Target, the flagellar secretion chaperone FliS: MQIRRGAQAYARVGLETAVMSASPHQLIVLLFDGLDKAILQARWAIEQGDIAMKGAMLSKAIAIIDEGLRAALDVEKGVIGEDLERLYAYMSHSLVKVNASNDLDLLGHVEQLAGDIGGAWRAIAPGA

Starting design, a 74-residue minibinder: MEKKRKRYYMAFIGAAFILLKALGSDAPPEMLEMAEKIHEAYKSGDEEAIDEYSEEELEEFFQQMMAELEKQAQ

Folding the sequences together gives this model.
Amino acid sequence: MQIRRGAQAYARVGLETAVMSASPHQLIVLLFDGLDKAILQARWAIEQGDIAMKGAMLSKAIAIIDEGLRAALDVEKGVIGEDLERLYAYMSHSLVKVNASNDLDLLGHVEQLAGDIGGAWRAIAPGA
Amino acid sequence: MEKKRKRYYMAFIGAAFILLKALGSDAPPEMLEMAEKIHEAYKSGDEEAIDEYSEEELEEFFQQMMAELEKQAQ
């Protein structure tokens, strides 16, 4: 009854829906969204020769991985967590190399991994 | 275990802080300041900082941060 009556409250106040959607899982999805954007911006900066923007965007991507995604993974520890930690480490180290080399093929590999892992997280979340 | 759940929320508050900063968010300065304090305490393993907050306070703060992140995603 309370949940079904909540349907009208849903229509009136989106704020209650936003509070119910707040979760560690949703944060991970949003972190991947931010990572994808930073990688896209870094690619554009490399293509334009914009060294300052490249450094800024790659630094954002690295922080999202190393301080966001890896911190969230650190509390979940399990078998899949070890494999995922290795993938995050590969991505972070690769972005450091991209900053030094402008290697767009390597950046593309990181972009593909981010898409694959982020997609897996989105597939787990109830929302469709 | 309440202490484990506190660390859980502190880790996620730190991750949310990193994302708000990465987005160039205009989130309330007091939210960013508190989130930064919690993020640094988590990274350093500061046990006294863990005891400073209840699990309910950390969960409520995390939900406030998520609401801010959702506004930025609009």

The site is a helical surface of FliS with a hydrophobic centre, including target P24, L27, L30, L31 and I64, and a polar rim, including target Q26, K60, E67 and D74. The binder's first helix lies across it, presenting Y8, F12, A15, A16, I18, L19 and A22. Its second helix reaches the rim through H39, Y42 and K43, while its fourth contributes F62, M66 and E70.

Every structure here, and every rise, fall or lack of change in affinity, is a computed estimate and not a measurement. Each variant is built on and compared with the reference, the best design so far. Residues belong to the binder unless assigned to the target.

## Variant 1: positions 24, 64 and 73

The mutations are G to D at position 24, Q to A at position 64 and A to S at position 73. Predicted affinity is higher. G24, in a loop, has no steady partner, whereas D24 forms a salt bridge with target K60. Position 64 stays out of contact, and S73 only grazes target L30. The new charge pair is the likeliest cause, though it is not tested alone. All three mutations enter the reference.

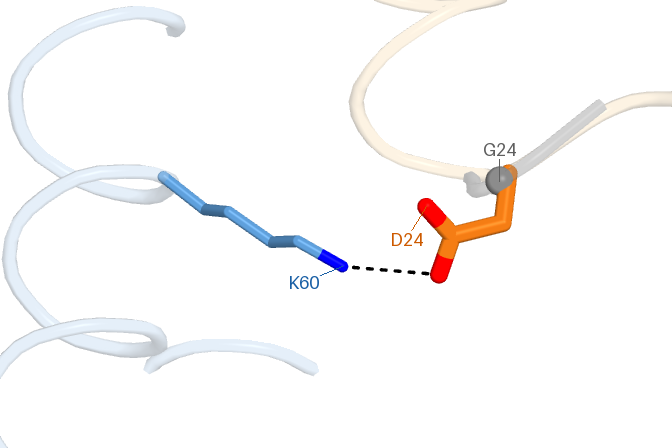
G to D at position 24 beside target K60, with the old side chain gray, the new one orange and target residues blue. The close-ups each come from a single predicted structure, whose polar contacts are dashed; some don't hold up in repeat predictions, and the text doesn't count them.

## Variant 2: positions 19, 39 and 62

With L to W at position 19, H to Y at position 39 and F to N at position 62, predicted affinity is much lower. In the reference, L19 rests against target L30 and L31, H39 hydrogen-bonds to target E67, and F62 covers target S23, P24 and L27. The variant cannot be placed reliably. Tryptophan may be too bulky, and asparagine offers little to a nonpolar patch.

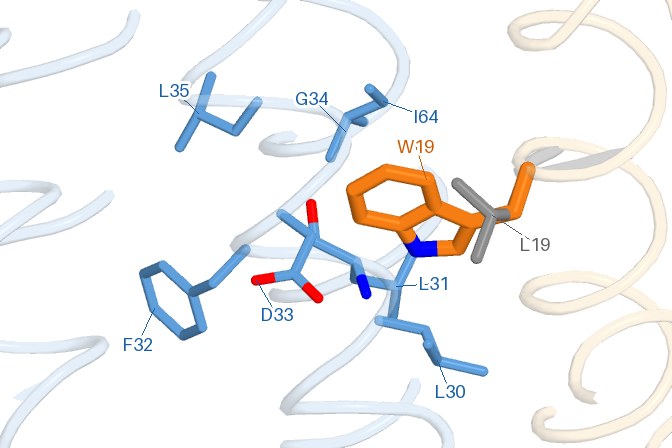
L to W at position 19, overlaid on the reference pose near target L30, L31, G34 and I64.

## Variant 3: positions 8, 62 and 63

Changing Y to Q at position 8, F to Y at position 62 and Q to E at position 63 leaves predicted affinity about the same. Q8 still meets target V75, suggesting that this contact needs no ring. Y62 only brushes target P24 and L27, and F12 and A16 lose their packing against target L27. The contacts do not explain why these losses cost so little. The reference is retained.

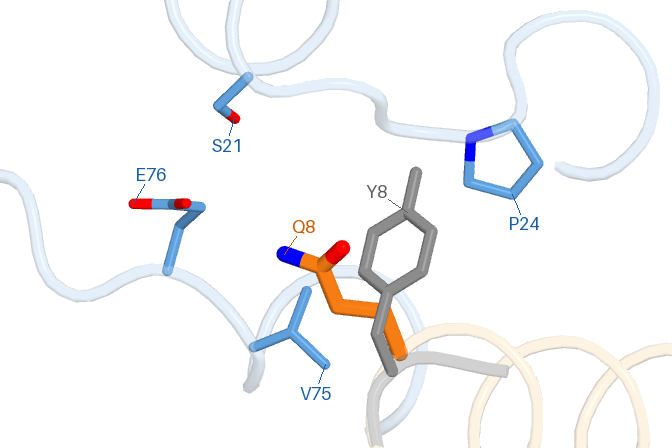
Y to Q at position 8, with target S21, P24, V75 and E76.

## Variant 4: positions 11 and 15

This variant pairs A to G at position 11 with A to E at position 15, and its predicted affinity is far lower. No dependable pose emerges. A15 normally sits against target G68, where the absence of a side chain lets the helices approach closely. Glutamate probably crowds that gap and buries a charge, while glycine may loosen the binder's helix.

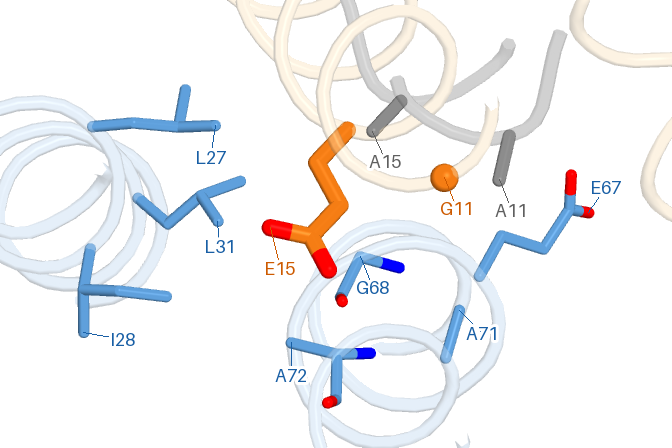
A to E at position 15 and A to G at position 11, with target L27, E67, G68 and A71.

## Variant 5: positions 19 and 66

The mutations L to V at position 19 and M to L at position 66 give much lower predicted affinity. Both retain hydrophobic character, yet the binder's placement becomes uncertain. Valine may fall short of target L30 and L31, and branched leucine may not follow methionine's path along target Q26 and L27.

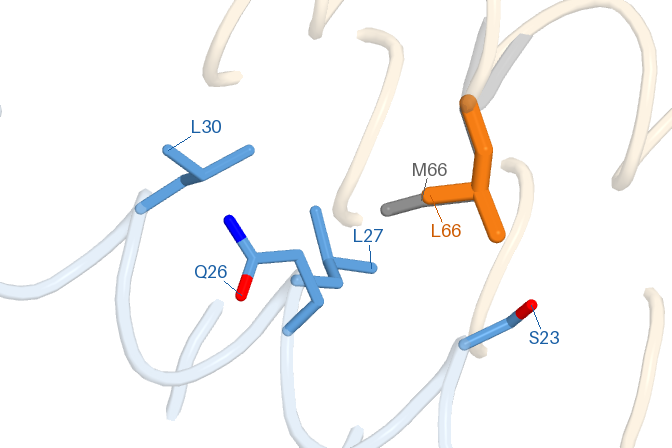
M to L at position 66, overlaid on the reference pose near target S23, Q26, L27 and L30.

## Variant 6: positions 42, 62 and 69

Here Y to F at position 42 joins F to Y at position 62 and L to I at position 69. Predicted affinity is sharply lower, and the pose is unresolved. In the reference, Y42 lightly touches target A71, D74 and V75, and L69 skims target L27 and L30. Because Y62 is tolerated in variant 3, suspicion falls on the other mutations or on the combination.

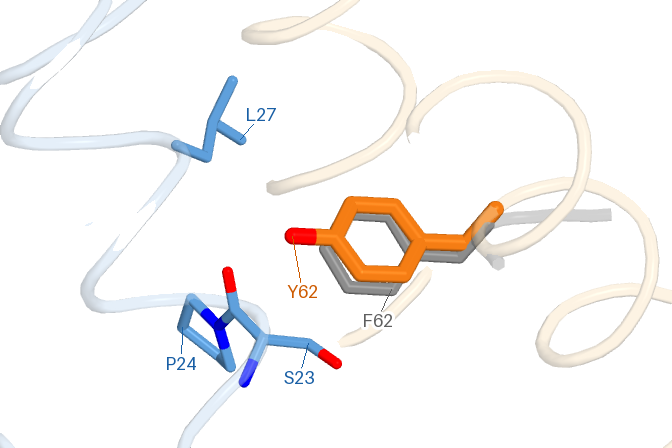
F to Y at position 62, with target S23, P24 and L27.

## Variant 7: positions 12 and 18

With F to Y at position 12 and I to T at position 18, predicted affinity is much higher. Y12 keeps the ring against target P24, L27 and V75, loses target A72 and gains a hydrogen bond to target E76. T18 gives up target I64 but stays against target A63 and E67, where a small polar group may suit the charged rim. Either mutation could account for the gain, and both are carried forward.

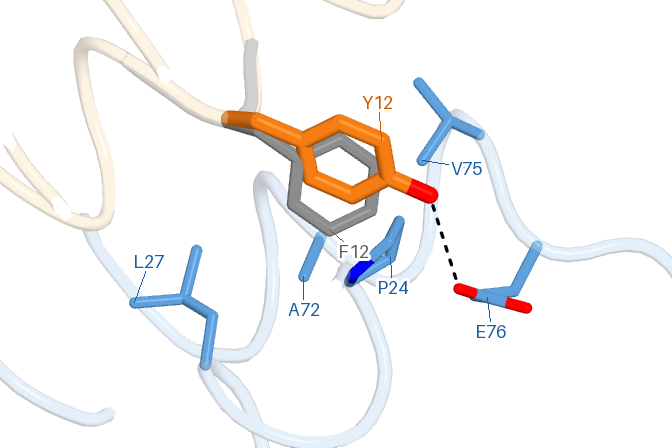
F to Y at position 12, with the earlier binder overlaid on the new pose near target P24, L27, V75 and E76.

## Variant 8: positions 19, 43 and 53

Combining L to H at position 19, K to M at position 43 and Y to F at position 53 makes predicted affinity far lower. No trustworthy pose is found. Polar histidine is probably a poor partner for target L30 and L31, and methionine removes a positive charge near target E67. Y53 has no steady contact to lose.

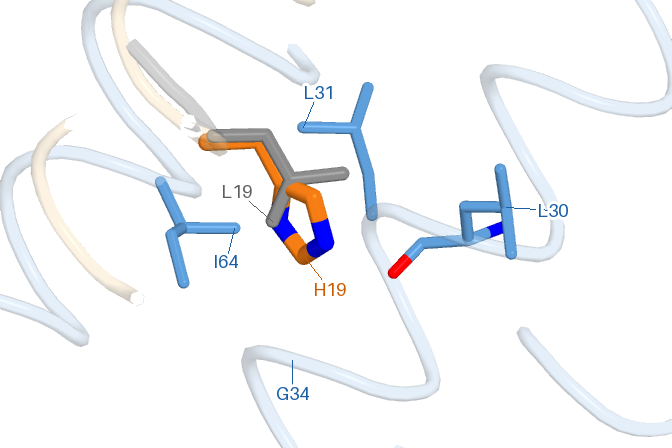
L to H at position 19, overlaid on the reference pose near target L30, L31, G34 and I64.

## Variant 9: positions 30, 38 and 64

The mutations are E to N at position 30, I to M at position 38 and A to P at position 64. Predicted affinity is much lower. None of the original residues holds the target, but the binder shifts. P64 meets target S21 and other contacts appear, while F62 loses target L27 and M66 loses target Q26 and L27. Proline, lacking a backbone NH, plausibly distorts the fourth helix.

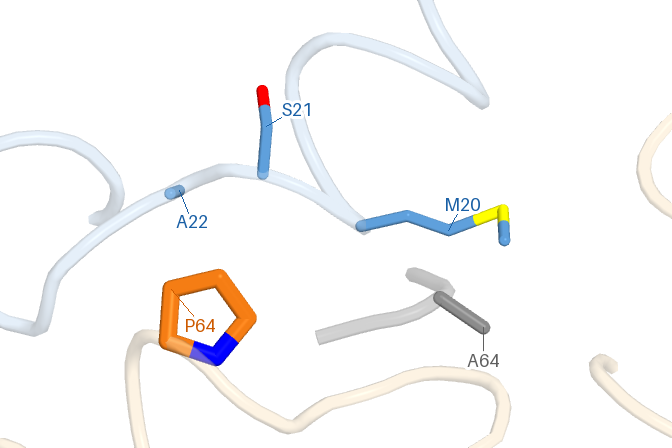
A to P at position 64, with the earlier binder overlaid on the new pose near target M20, S21 and A22.

## Variant 10: positions 19, 37 and 62

A variant with L to F at position 19, K to R at position 37 and F to M at position 62 has far lower predicted affinity. It finds no convincing pose. K37 lies outside the interface, so the likelier causes are a rigid ring crowding target L30 and L31, or the loss of one over target S23 and L27.

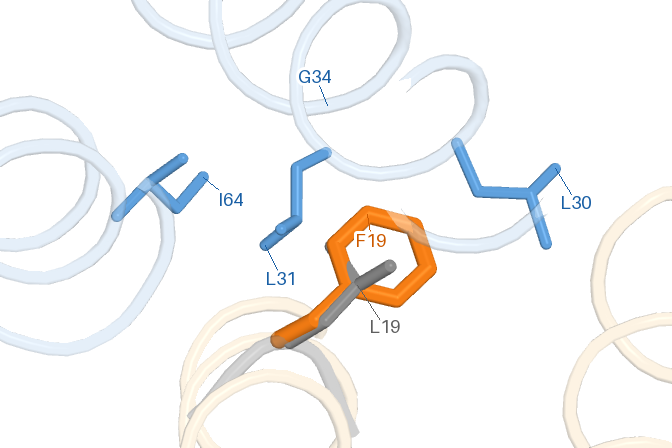
L to F at position 19, overlaid on the reference pose near target L30, L31, G34 and I64.

## Variant 11: positions 24 and 60

After D to Y at position 24 and E to D at position 60, predicted affinity is much lower. The salt bridge to target K60 disappears, Y24 finds no partner, and the binder shifts so that L23 meets target G34. Position 60 makes no steady contact in either form, which points to the lost charge pair.

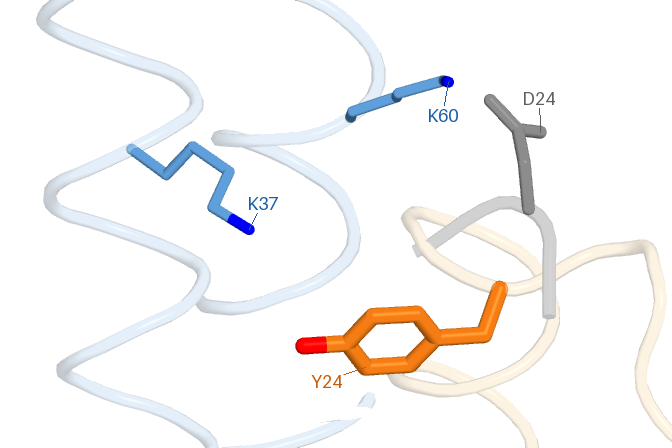
D to Y at position 24, with target K37 and K60.

## Variant 12: positions 24, 69 and 70

This variant carries D to N at position 24, L to M at position 69 and E to Q at position 70. Predicted affinity is far lower, with no reliable pose. L69 and E70 touch the target only lightly in the reference. Asparagine resembles aspartate in shape but cannot form its salt bridge to target K60, suggesting that the charge itself matters.

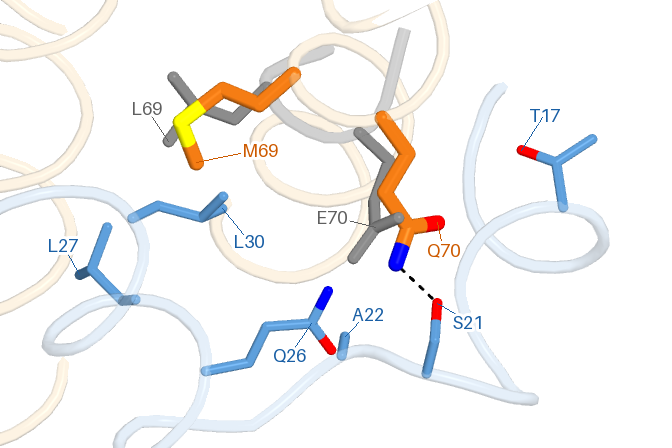
E to Q at position 70 and L to M at position 69, with target Q26, L27 and L30.

## Variant 13: positions 14, 57 and 69

Introducing G to P at position 14, E to R at position 57 and L to I at position 69 leaves predicted affinity much lower. The contacts offer no explanation: position 14 still grazes target E67, position 69 still skims target L27 and L30, and position 57 remains free. Proline may strain the first helix, although I69, shared with variant 6, is also suspect.

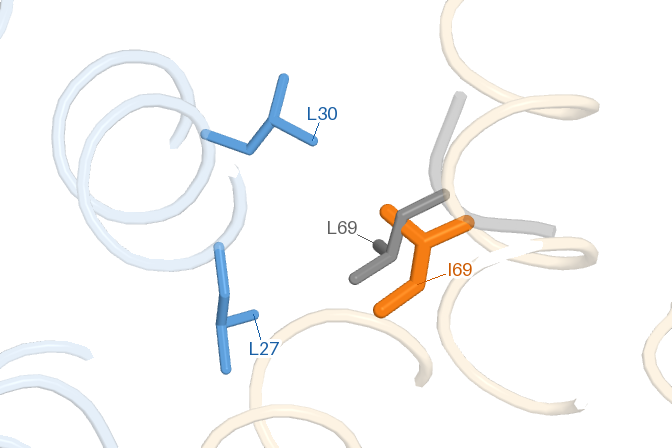
L to I at position 69, with target L27 and L30.

## Variant 14: positions 34, 43 and 57

With M to F at position 34, K to S at position 43 and E to K at position 57, predicted affinity is sharply lower. S43 loses lysine's light contact with target E67, and the hydrogen bond from H39 to that glutamate also goes. Positions 34 and 57 have no steady contacts before or after, so weaker pairing with the acidic rim is a reasonable inference.

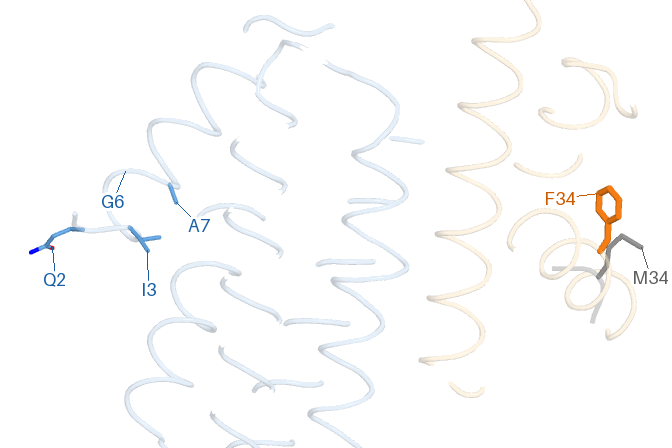
M to F at position 34, with target Q2, I3, G6 and A7.

## Variant 15: positions 15, 61 and 64

The mutations A to R at position 15, F to D at position 61 and A to M at position 64 give far lower predicted affinity. R15 reaches beyond target G68 to target L27, I28, L31 and A72, hydrogen-bonds to the target backbone and forms a salt bridge with target E76. However, the binder moves, separating Y12 from target V75, T18 from target A63 and F62 from target L27, and bringing K4 near the like charge of target K77. The long side chain seems to gain contacts at its neighbours' expense. D61 may also unsettle the binder's fold.

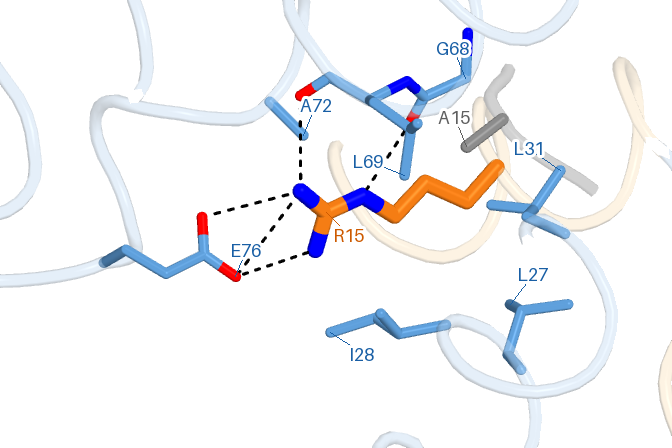
A to R at position 15, with target L27, L31, G68 and E76.

## Variant 16: positions 1 and 31

Changing M to S at position 1 and M to L at position 31 makes predicted affinity higher. Neither position touches the target steadily, before or after, so the contacts leave this gain unexplained. The variant becomes the reference, with both mutations kept.

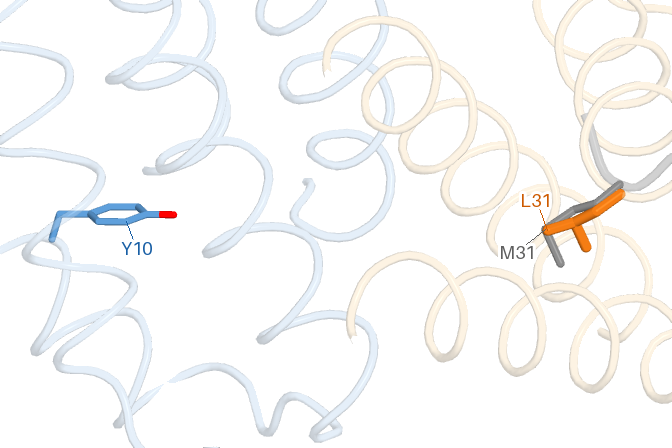
M to L at position 31, with target Y10.

## Variant 17: positions 22 and 62

For A to S at position 22 together with F to K at position 62, predicted affinity is much lower and the pose uncertain. A22 normally nestles against target K60 and I64, with a backbone hydrogen bond to that lysine. Serine could preserve the bond but adds a hydroxyl in close quarters. K62 replaces the ring over target S23, P24 and L27 with a charged chain, probably a poor match.

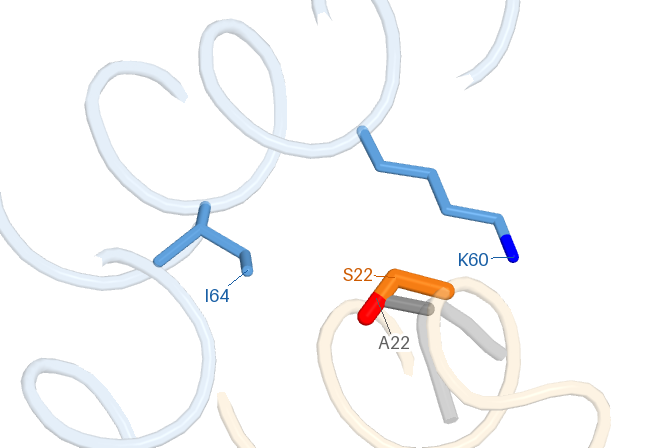
A to S at position 22, overlaid on the reference pose near target K60 and I64.

## Variant 18: positions 24 and 66

This variant combines D to Q at position 24 with M to N at position 66. Predicted affinity is far lower, and the binder cannot be positioned with confidence. Neutral glutamine cannot keep the salt bridge to target K60, while short, polar asparagine is unlikely to replace methionine against target Q26 and L27. Either loss might suffice.

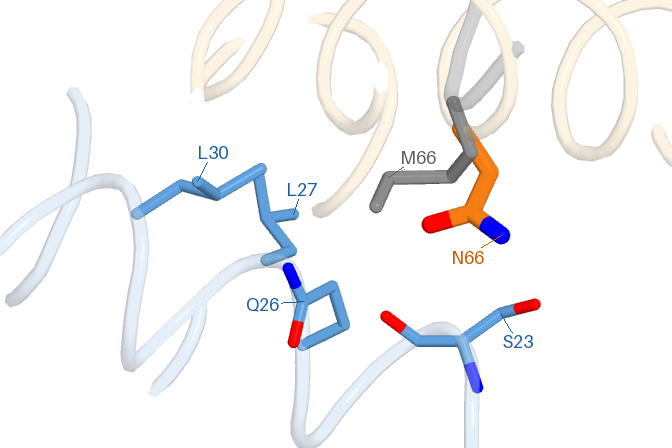
M to N at position 66, overlaid on the reference pose near target S23, Q26, L27 and L30.

## Variant 19: positions 8, 10 and 60

With Y to N at position 8, M to F at position 10 and E to A at position 60, predicted affinity is essentially unchanged. N8 still meets target V75, and position 10 stays out of contact. The pose shifts, bringing A60, L31 and M34 against target A11, Y10 and A7, respectively, and L19 against target I64. Q63 loses its hydrogen bond to target S23. Gains and losses may cancel, and the reference stands.

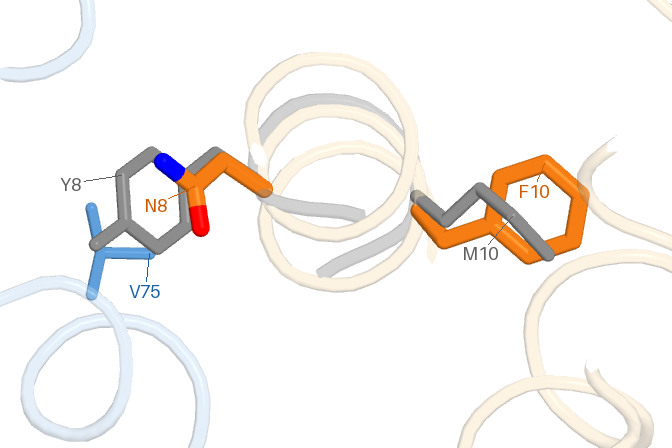
Y to N at position 8 and M to F at position 10, with the earlier binder overlaid on the new pose near target V75.

## What the predictions favor

The best design is variant 16, which also carries the mutations of variants 1 and 7. Its modelled interface is confident, and its predicted affinity is much higher than that of the starting design.

Final design: SEKKRKRYYMAYIGAAFTLLKALDSDAPPELLEMAEKIHEAYKSGDEEAIDEYSEEELEEFFQAMMAELEKQSQ

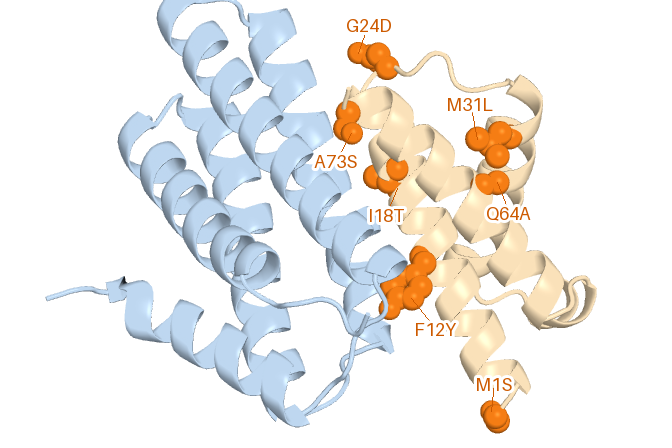
The final complex, with FliS pale blue, the binder pale orange and side chains that differ from the start as orange spheres.

Because mutations come in groups, preferences at single positions remain inferences. At the centre, the predictions favor closely fitted nonpolar side chains: L19 against target L30 and L31, F62 and M66 around target L27, and small A15 and A22 opposite target G68 and I64, respectively. Y12 and T18 are favored as a pair. The ring of Y12 covers target P24, L27, A72 and V75, although its hydrogen bond to target E76 does not appear in the final model.

At the rim, the predictions favor complementary polar groups: a negative charge at position 24 for target K60, H39 and K43 for target E67, and hydrogen bonds from Y42 to target D74 and from Q63 to target S23. Position 8 is more permissive, accepting glutamine or asparagine.

The changes to avoid are those that accompany much lower predicted affinity: replacing L19, enlarging A15, removing the charge of D24 or K43, exchanging M66 for leucine or asparagine, taking the aromatic ring from position 62, and putting proline within an interface helix.